Engineer: The target is a DUF6129 domain-containing protein from Pseudomonadota: MMTPEQLASVVEQVTQHGLADSNLTYLRAHFPELHFTWCMDDDVCGPQPAAQGKGFNVYLVDGSNHCLCFTPSLEAASGVVIAELGEDDD

The starting antibody Fv, numbered sequentially along its heavy (H:) and light (L:) chains, is: VH: QVQLVQSGAEVKKPGASVKVSCKASGYLSRRSTIHWVRQAPGQGLEWMGWIFVGNGVTNYAQKVQGRVTMTADTSTSTAYMDLRSLRSDDTAVYYCARERLNDTIDVWGQGTTVTVSS VL: DIVMTQTPLSLSVTPGQPASISCKSSQSVQLPDGKNFLYWYLQKPGQPPQLLIYEGSNRFSGVPDRFSGSGSGTDFTLKISRVEAEDVGIYYCMQTFKLPYTFGQGTKVEIK

Computed backbone of the complex, before any changes:
């Protein structure tokens, strides 16, 4: 279960301190109950973002069913995928 | 390499709105963030907010929250700051400034003087 | 909000002499990996601000080597080893660690 306040805090932290491994380590330490995954946004197919930030999208995931599946629900969420937006290449 | 050119000076009455433009002379990358910073006469710098060009996400300083809208038009490489319900203490020089994603704010526009007088 | 406090607010310096400006933040602006979200700008009379120092200590491109930044966490210093006439203006520190971004009050540097 994830709260709107937790999601907002994650978005703020990534916005302020970037998409670096050190910030991912900080997020895992500060939100030990949540799973954090990092990828490129063009690798995400299907779901709508639960939040948008400065150069990234955030998607919710639920790991309670022995797999890591996208969910639209904060109540079902056990973590996030932070997906970096690509450059202008189209 | 990017230069920011802002629209000209404005004189407004209390209660009016102002929209300041900020045009990049070259290409304005989708990874750019445009900041707006103002400076009242004889005063220091005050950060107002930013817009991320690539997805239109904004963040506004609490002092101007509810009165400001920041937008960007990638087709014209122009950012805009619209400040509504103007008060005399909104009299300032308004600057736009560019940051590339998680990089430093390194390019500033020349400033736009907005005078709010009764 | 993170309050940035500059001292002094005004300096009058004999040409060729050093100048030093302190910037203190009300809370740390440093990540555990050591990166400082602290910047120094110079605003010359009638001009927009220009970047001098990024991330606490790194000189921006084209900035003379008489400018140096130091410090970490909450305490930062900008030094000008030998003040020149072109260095006149108002110096600001700024933090980008936490929204809203905030500036110090400014330090006016003049030639006496």
């Amino acid at each position: 279960m994830m709260t709107p306040e937790q999601l907002a805090s994650v978005v703020e932290q990534v916005t302020q301190h970037g998409l670096a491994d050190s910030n991912l380590t900080y997020l895992r330490a500060h939100f030990p109950e949540l799973h954090f995954t990092w990828c490129m946004d063009d690798d995400v197919c299907g779901p709508q973002p639960a939040a948008q930030g400065k150069g990234f999208n955030v998607y919710l995931v639920d790991g309670s069913n022995h797999c890591l599946c996208f969910t639209p629900s904060l109540e079902a969420a056990s973590g996030v995928v932070i997906a970096e937006l690509g450059e202008d290449d189209d | 390499q990017v230069q920011l050119v802002q629209s000209g000076a404005e004189v407004k009455k209390p209660g009016a709105s102002v929209k300041v433009s900020c045009k990049a002379s070259g290409y304005l990358s989708r990874r750019s963030t445009i900041h707006w910073v103002r400076q009242a006469p004889g005063q220091g710098l005050e950060w107002m907010g930013w817009i991320f060009v690539g997805n239109g996400v904004t963040n506004y300083a609490q002092k101007v929250q509810g009165r400001v809208t920041m937008t960007a038009d990638t087709s014209t490489s122009t950012a805009y700051m619209d400040l509504r319900s103007l008060r005399s203490d909104d009299t300032a020089v308004y600057y736009c400034a560019r940051e590339r994603l998680n990089d430093t704010i390194d390019v500033w526009g020349q400033g736009t003087t907005v005078t709010v007088s009764s | 909000d993170i309050v940035m406090t500059q001292t002094p607010l005004s300096l009058s310096v004999t040409p060729g002499q050093p100048a030093s400006i302190s910037c203190k933040s009300s809370q740390s602006v440093q990540l555990p990996d050591g990166k400082n979200f602290l910047y120094w700008y110079l605003q010359k009379p009638g001009q927009p601000p220009q970047l001098l120092i990024y991330e606490g200590s790194n000189r921006f491109s084209g900035v003379p080597d008489r400018f140096s930044g130091s410090g970490s966490g909450t305490d930062f210093t900008l030094k000008i080893s030998r003040v020149e006439a072109e260095d006149v203006g108002i110096y600001y520190c700024m933090q980008t660690f936490k929204l809203p971004y905030t500036f110090g009050q400014g330090t006016k540097v003049e030639i006496k």

Analyst: Every structure and outcome here comes from comparing computed models, and none is measured.

Engineer: Does H:p.Val57His + H:p.Asp103Lys make this antibody a weaker binder?

Analyst: Yes, it is predicted to be far weaker. H:Val57 rests against target Gln52 and Gly53, while H:Asp103 has no steady partner. The variant cannot be placed reliably, so its contacts are unknown, and neither swap can be singled out.

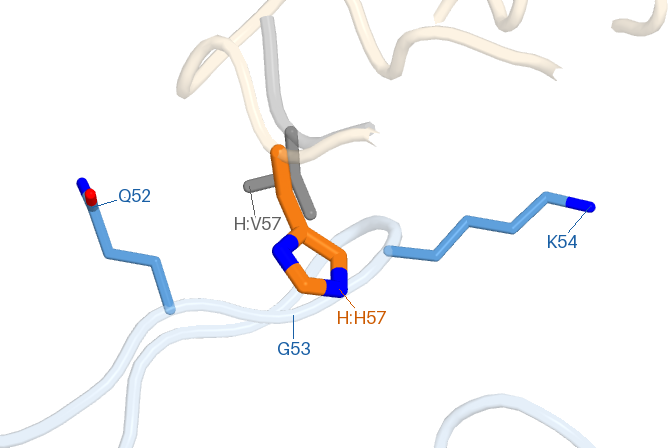
H:p.Val57His is shown by target Gln52, Gly53 and Lys54, with the old side chain gray, the new one orange and the target blue. These views use one predicted model apiece and draw its polar contacts as dashes; a bond that most other predictions lack is treated as absent in the text.

Engineer: With H:p.Phe52Leu + L:p.Leu31Thr, would the complex be more or less stable?

Analyst: Much less stable, in the prediction. H:Phe52 covers target Lys54 and Gly55, and L:Leu31 touches target His17. No dependable arrangement emerges afterward, perhaps because both smaller side chains offer less nonpolar surface.

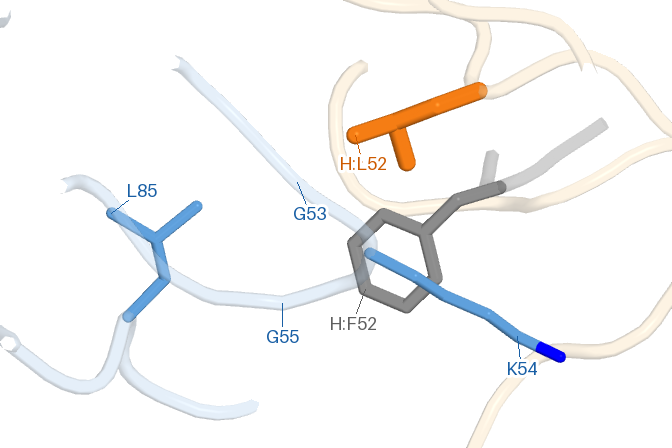
H:p.Phe52Leu is shown with target Gly53, Lys54, Gly55 and Leu85.

Engineer: After L:p.Phe37Tyr, does the antibody attach better?

Analyst: No, it is expected to attach about as before, so the baseline stays. Either ring lies against target His17. Tyrosine adds a hydrogen bond to that residue's backbone, which may only repay the cost of taking its hydroxyl out of water.

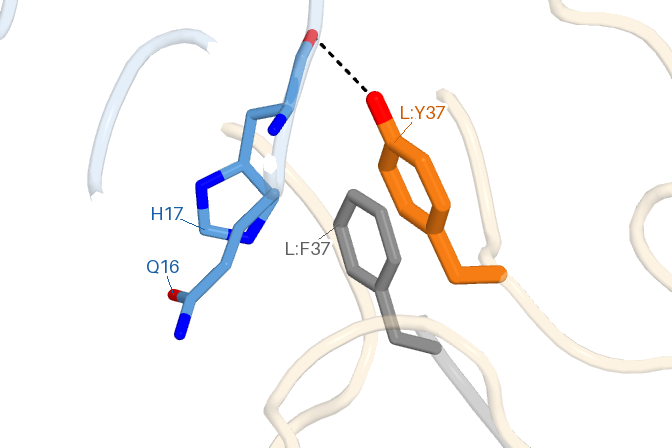
L:p.Phe37Tyr appears beside target Gln16 and His17.

Engineer: For H:p.Arg30Pro + H:p.Phe52Val, which way does binding move?

Analyst: Downward: predicted binding deteriorates. In the baseline, H:Arg30 forms a salt bridge with target Asp88, and H:Phe52 meets target Lys54 and Gly55. The new placement is uncertain. Losing the charge, losing the ring or constraining the loop with proline could each contribute.

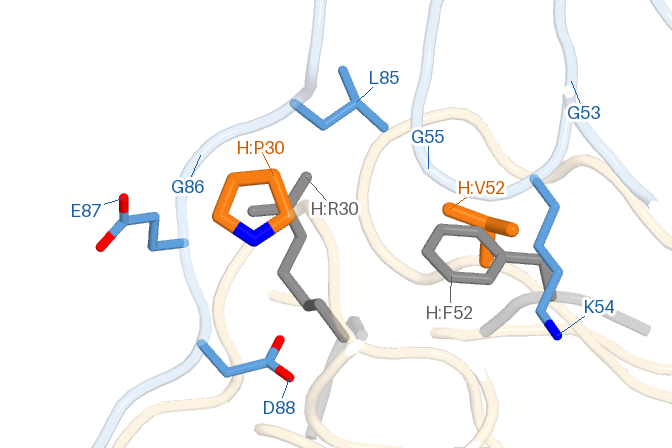
H:p.Arg30Pro + H:p.Phe52Val is shown with target Gly53 to Gly55 and Leu85 to Asp88.

Engineer: What does H:p.Thr33Gln do to complex formation?

Analyst: It is predicted to be disfavoured. H:Thr33, in the first heavy-chain binding loop, sits against target Lys54. With glutamine the model finds no convincing fit, suggesting that a longer polar side chain suits this spot poorly.

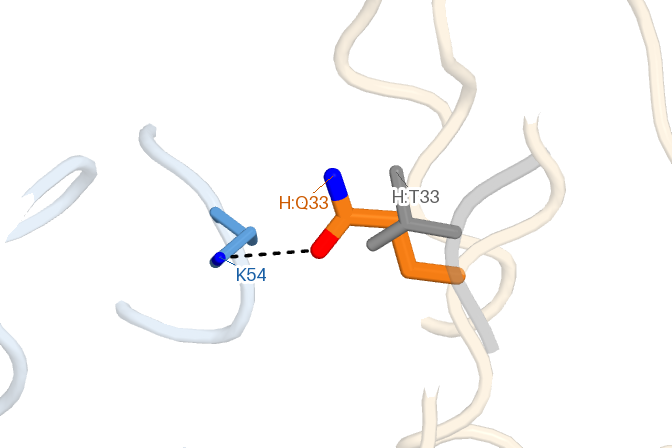
H:p.Thr33Gln appears next to target Lys54.

Engineer: By your best estimate, does H:p.Trp50Asn strengthen, weaken or preserve binding?

Analyst: It weakens it greatly, by this prediction. H:Trp50 spans target Thr15 and Lys54, and the variant has no trustworthy placement. The broad indole probably supplies a packing surface that small, polar asparagine cannot replace.

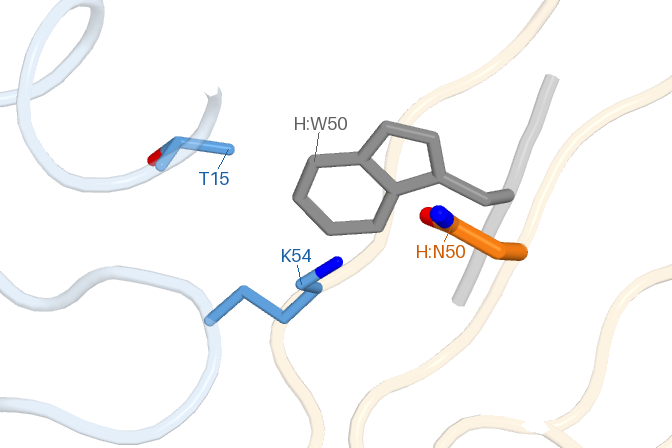
H:p.Trp50Asn is drawn with target Thr15 and Lys54.

Engineer: Does L:p.Tyr101Thr make it a weaker binder?

Analyst: No, a stronger one in the model, and this becomes the baseline. L:Tyr101, in the third light-chain loop, only grazes target Gln16 and Lys54. Threonine makes no steady contact, but nearby L:Thr96 gains a backbone hydrogen bond to target Gln16. Removing the bulky ring may let the loop settle closer.

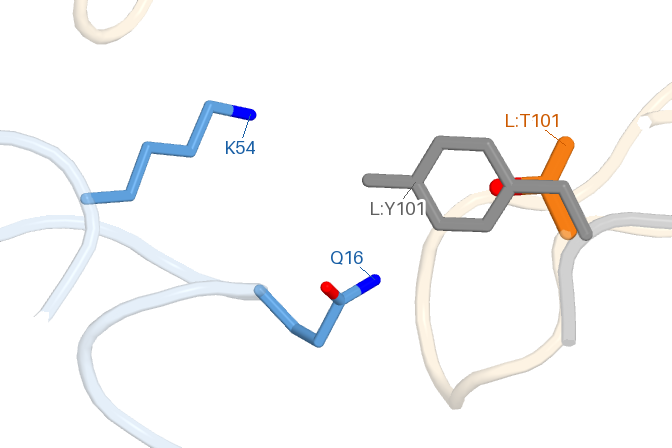
L:p.Tyr101Thr is shown near target Gln16 and Lys54.

Engineer: If L:p.Leu31Phe + L:p.Thr101Asp goes in, is the complex more or less stable?

Analyst: More stable, as computed, and both swaps carry forward. Where L:Leu31 meets only target His17, phenylalanine also reaches the target's helical Ser22, Asn23 and Tyr26. L:Asp101 just brushes target Gln16. The wider aromatic packing is a plausible cause, though the trial does not separate the swaps.

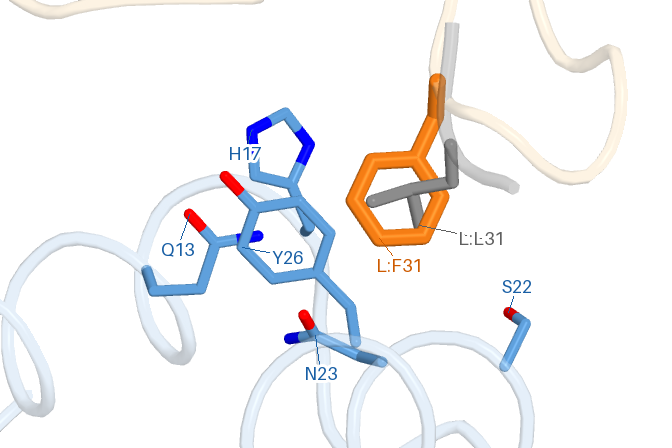
L:p.Leu31Phe appears with target Gln13, His17, Ser22, Asn23 and Tyr26.

Engineer: Does it attach better after L:p.Phe37Tyr + L:p.Phe97Val?

Analyst: No, it is predicted to attach less well. L:Val97 keeps the backbone hydrogen bond to target His17 but loses the ring's packing there, while L:Tyr37 still touches that histidine. L:Phe31 gains target Gln13, but both it and L:Asp33 lose target Ser22. Since the tyrosine alone is neutral in the starting design, suspicion falls on the valine, without proof.

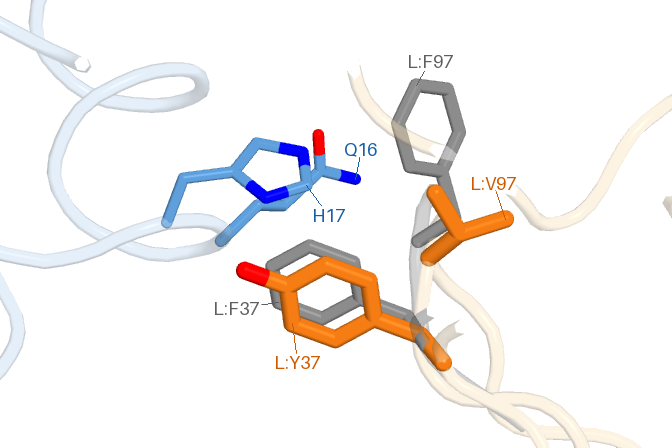
L:p.Phe37Tyr + L:p.Phe97Val is drawn beside target Gln16 and His17.

Engineer: In which direction does H:p.Tyr27Arg + L:p.Phe97Leu take binding?

Analyst: Downward, by the prediction. H:Tyr27 has no steady partner, whereas arginine forms a salt bridge with target Asp88 and touches target Asp90. L:Leu97 retains the packing and backbone bond at target His17 and adds a backbone bond to target Gln16. These gains do not explain the decline.

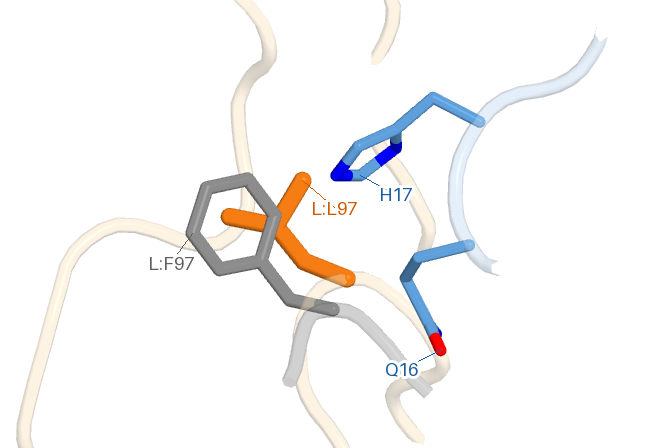
L:p.Phe97Leu is shown with target Gln16 and His17.

Engineer: What is the forecast for complex formation with H:p.Thr33Gln + H:p.Val57Asn?

Analyst: It is predicted to be strongly disfavoured. The original residues lie along target Gln52, Gly53 and Lys54, and the variant's contacts cannot be assigned. The glutamine is already unfavourable alone in the starting design, and trading valine for a polar amide may add to the cost.

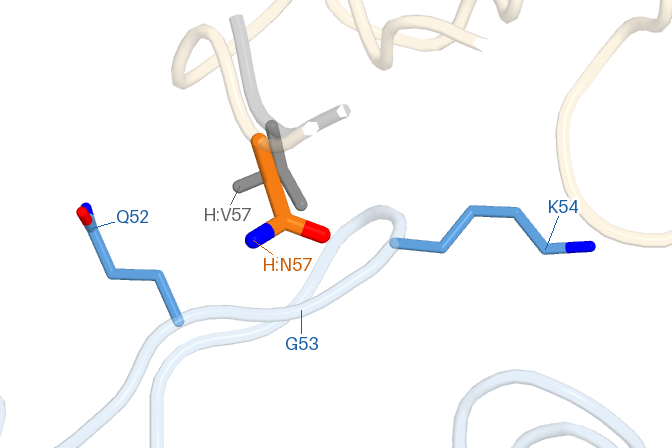
H:p.Val57Asn appears by target Gln52, Gly53 and Lys54.

Engineer: Would you expect H:p.Thr33Asp + H:p.Val57Tyr to strengthen, weaken or preserve binding?

Analyst: It is expected to weaken it sharply. Aspartate might seem a natural partner for target Lys54, which H:Thr33 touches, but no reliable complex emerges. Burying a charge could be costly, or tyrosine could crowd target Gln52 and Gly53, where valine fits.

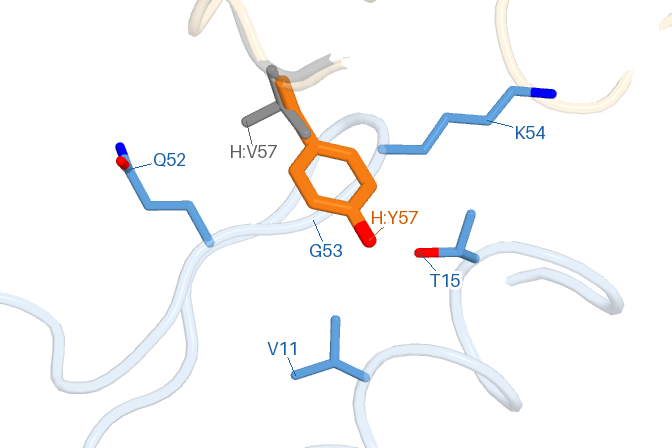
H:p.Val57Tyr is drawn with target Val11, Thr15 and Gln52 to Lys54.

Engineer: Does H:p.Thr33Val + L:p.Leu99Gly give a weaker binder?

Analyst: No, a stronger one by prediction, and the pair joins the baseline. H:Val33 keeps threonine's contact with target Lys54, with a methyl replacing the hydroxyl, which may suit the lysine's hydrocarbon stem. L:Gly99 gives up most of leucine's contact with target Gln16, and H:Leu101 gains packing against target Gly55. Either swap could be responsible.

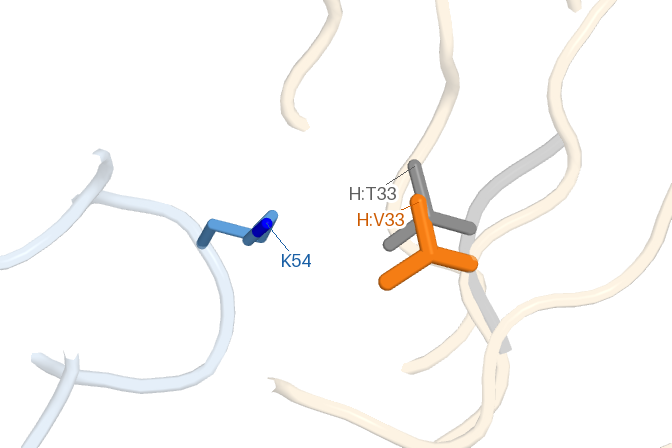
H:p.Thr33Val is shown beside target Lys54.

Engineer: Would H:p.Val57Phe + L:p.Asp33Asn leave the complex more or less stable?

Analyst: Less stable, as modelled. H:Phe57 still meets target Gln52 and Gly53, and L:Asn33 preserves the hydrogen bond and packing at target Ser22. With the same partners throughout, the contacts leave the loss unexplained.

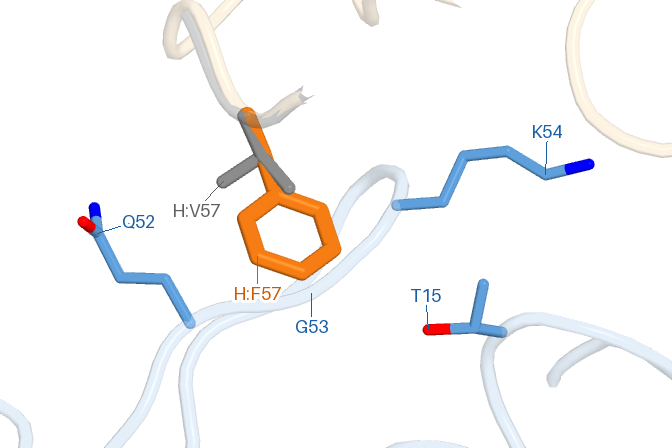
H:p.Val57Phe appears with target Thr15 and Gln52 to Lys54.

Engineer: Is attachment better after H:p.Arg31Phe + L:p.Phe37Val?

Analyst: No, it is predicted to be far poorer. In the baseline, H:Arg31 forms a salt bridge with target Glu84, bonds to the backbone of target Leu85 and leans on target Glu87. L:Phe37 flanks target His17. The variant's position is unresolved, but removing a positive charge from an acidic patch and a ring from beside the histidine could both hurt.

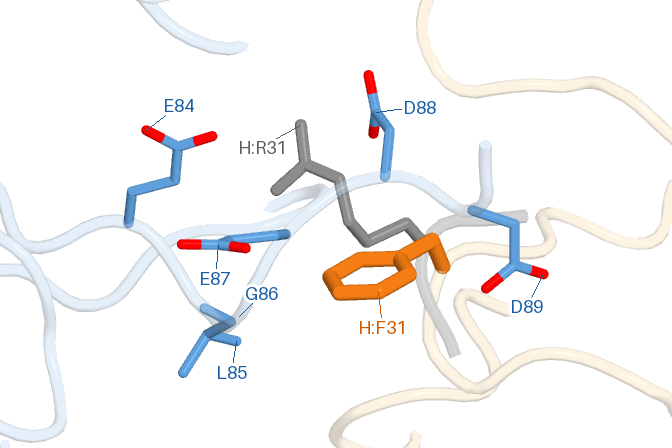
H:p.Arg31Phe is drawn alongside target Glu84 to Asp89.

Engineer: Which way does binding go with H:p.Val57Leu + L:p.Gly99Glu?

Analyst: Downward: computed binding deteriorates, and the baseline stays. Unlike the glycine, L:Glu99 packs against target Gln16 and makes a backbone hydrogen bond to it. However, H:Leu57 keeps target Gly53 while losing target Gln52, and H:Asn55 loses target Leu85. Those heavy-chain losses may outweigh the gain.

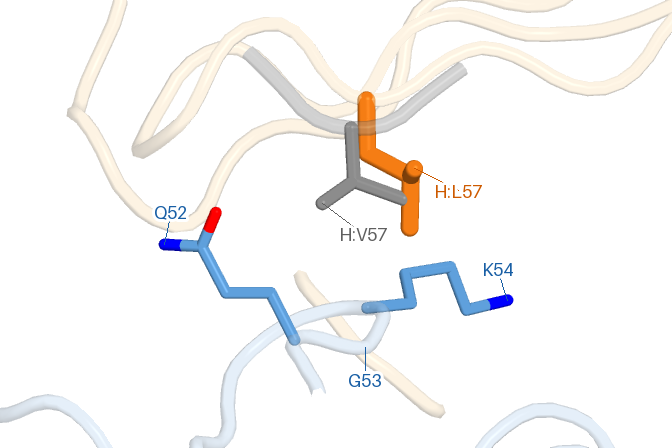
H:p.Val57Leu is shown near target Gln52, Gly53 and Lys54.

Engineer: Which design comes out best overall?

Analyst: The one carrying H:p.Thr33Val + L:p.Leu31Phe + L:p.Leu99Gly + L:p.Tyr101Asp. Its predicted binding is far better than the starting design's, with moderate confidence in the modelled interface.

Its sequence is: VH: QVQLVQSGAEVKKPGASVKVSCKASGYLSRRSVIHWVRQAPGQGLEWMGWIFVGNGVTNYAQKVQGRVTMTADTSTSTAYMDLRSLRSDDTAVYYCARERLNDTIDVWGQGTTVTVSS VL: DIVMTQTPLSLSVTPGQPASISCKSSQSVQFPDGKNFLYWYLQKPGQPPQLLIYEGSNRFSGVPDRFSGSGSGTDFTLKISRVEAEDVGIYYCMQTFKGPDTFGQGTKVEIK

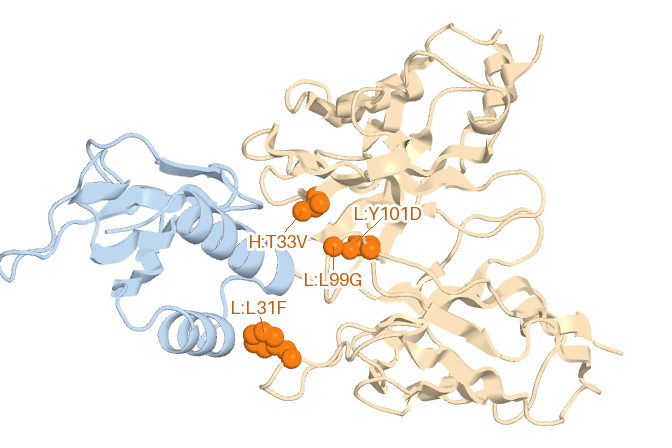
The whole final complex is shown with the target pale blue, the binder pale orange and the side chains that differ from the start as orange spheres.

Engineer: What does this target want from a binder?

Analyst: Around target Lys54, the predictions favour aromatic H:Trp50 and H:Phe52, nonpolar H:Val33 and H:Leu101, and a salt bridge from H:Glu99. Next to them, compact H:Val57 covers target Gln52 and Gly53, and H:Asn55 bonds to that glycine's backbone. Positively charged H:Arg30 and H:Arg31 face the target's acidic tail.

Around target His17, they favour the rings of L:Phe31, L:Phe37 and L:Phe97, with L:Asp33 bonding to target Ser22. A smaller residue in place of L:Tyr101 appears to help the L:Thr96 backbone reach target Gln16.

They argue against trading H:Trp50 for a small polar residue or putting a long polar one at H:33. Every trial replacing H:Phe52, H:Val57, L:Phe97 or either arginine also fares worse, though always with a second swap present. Added hydrogen bonds or salt bridges alone do not ensure better predicted binding.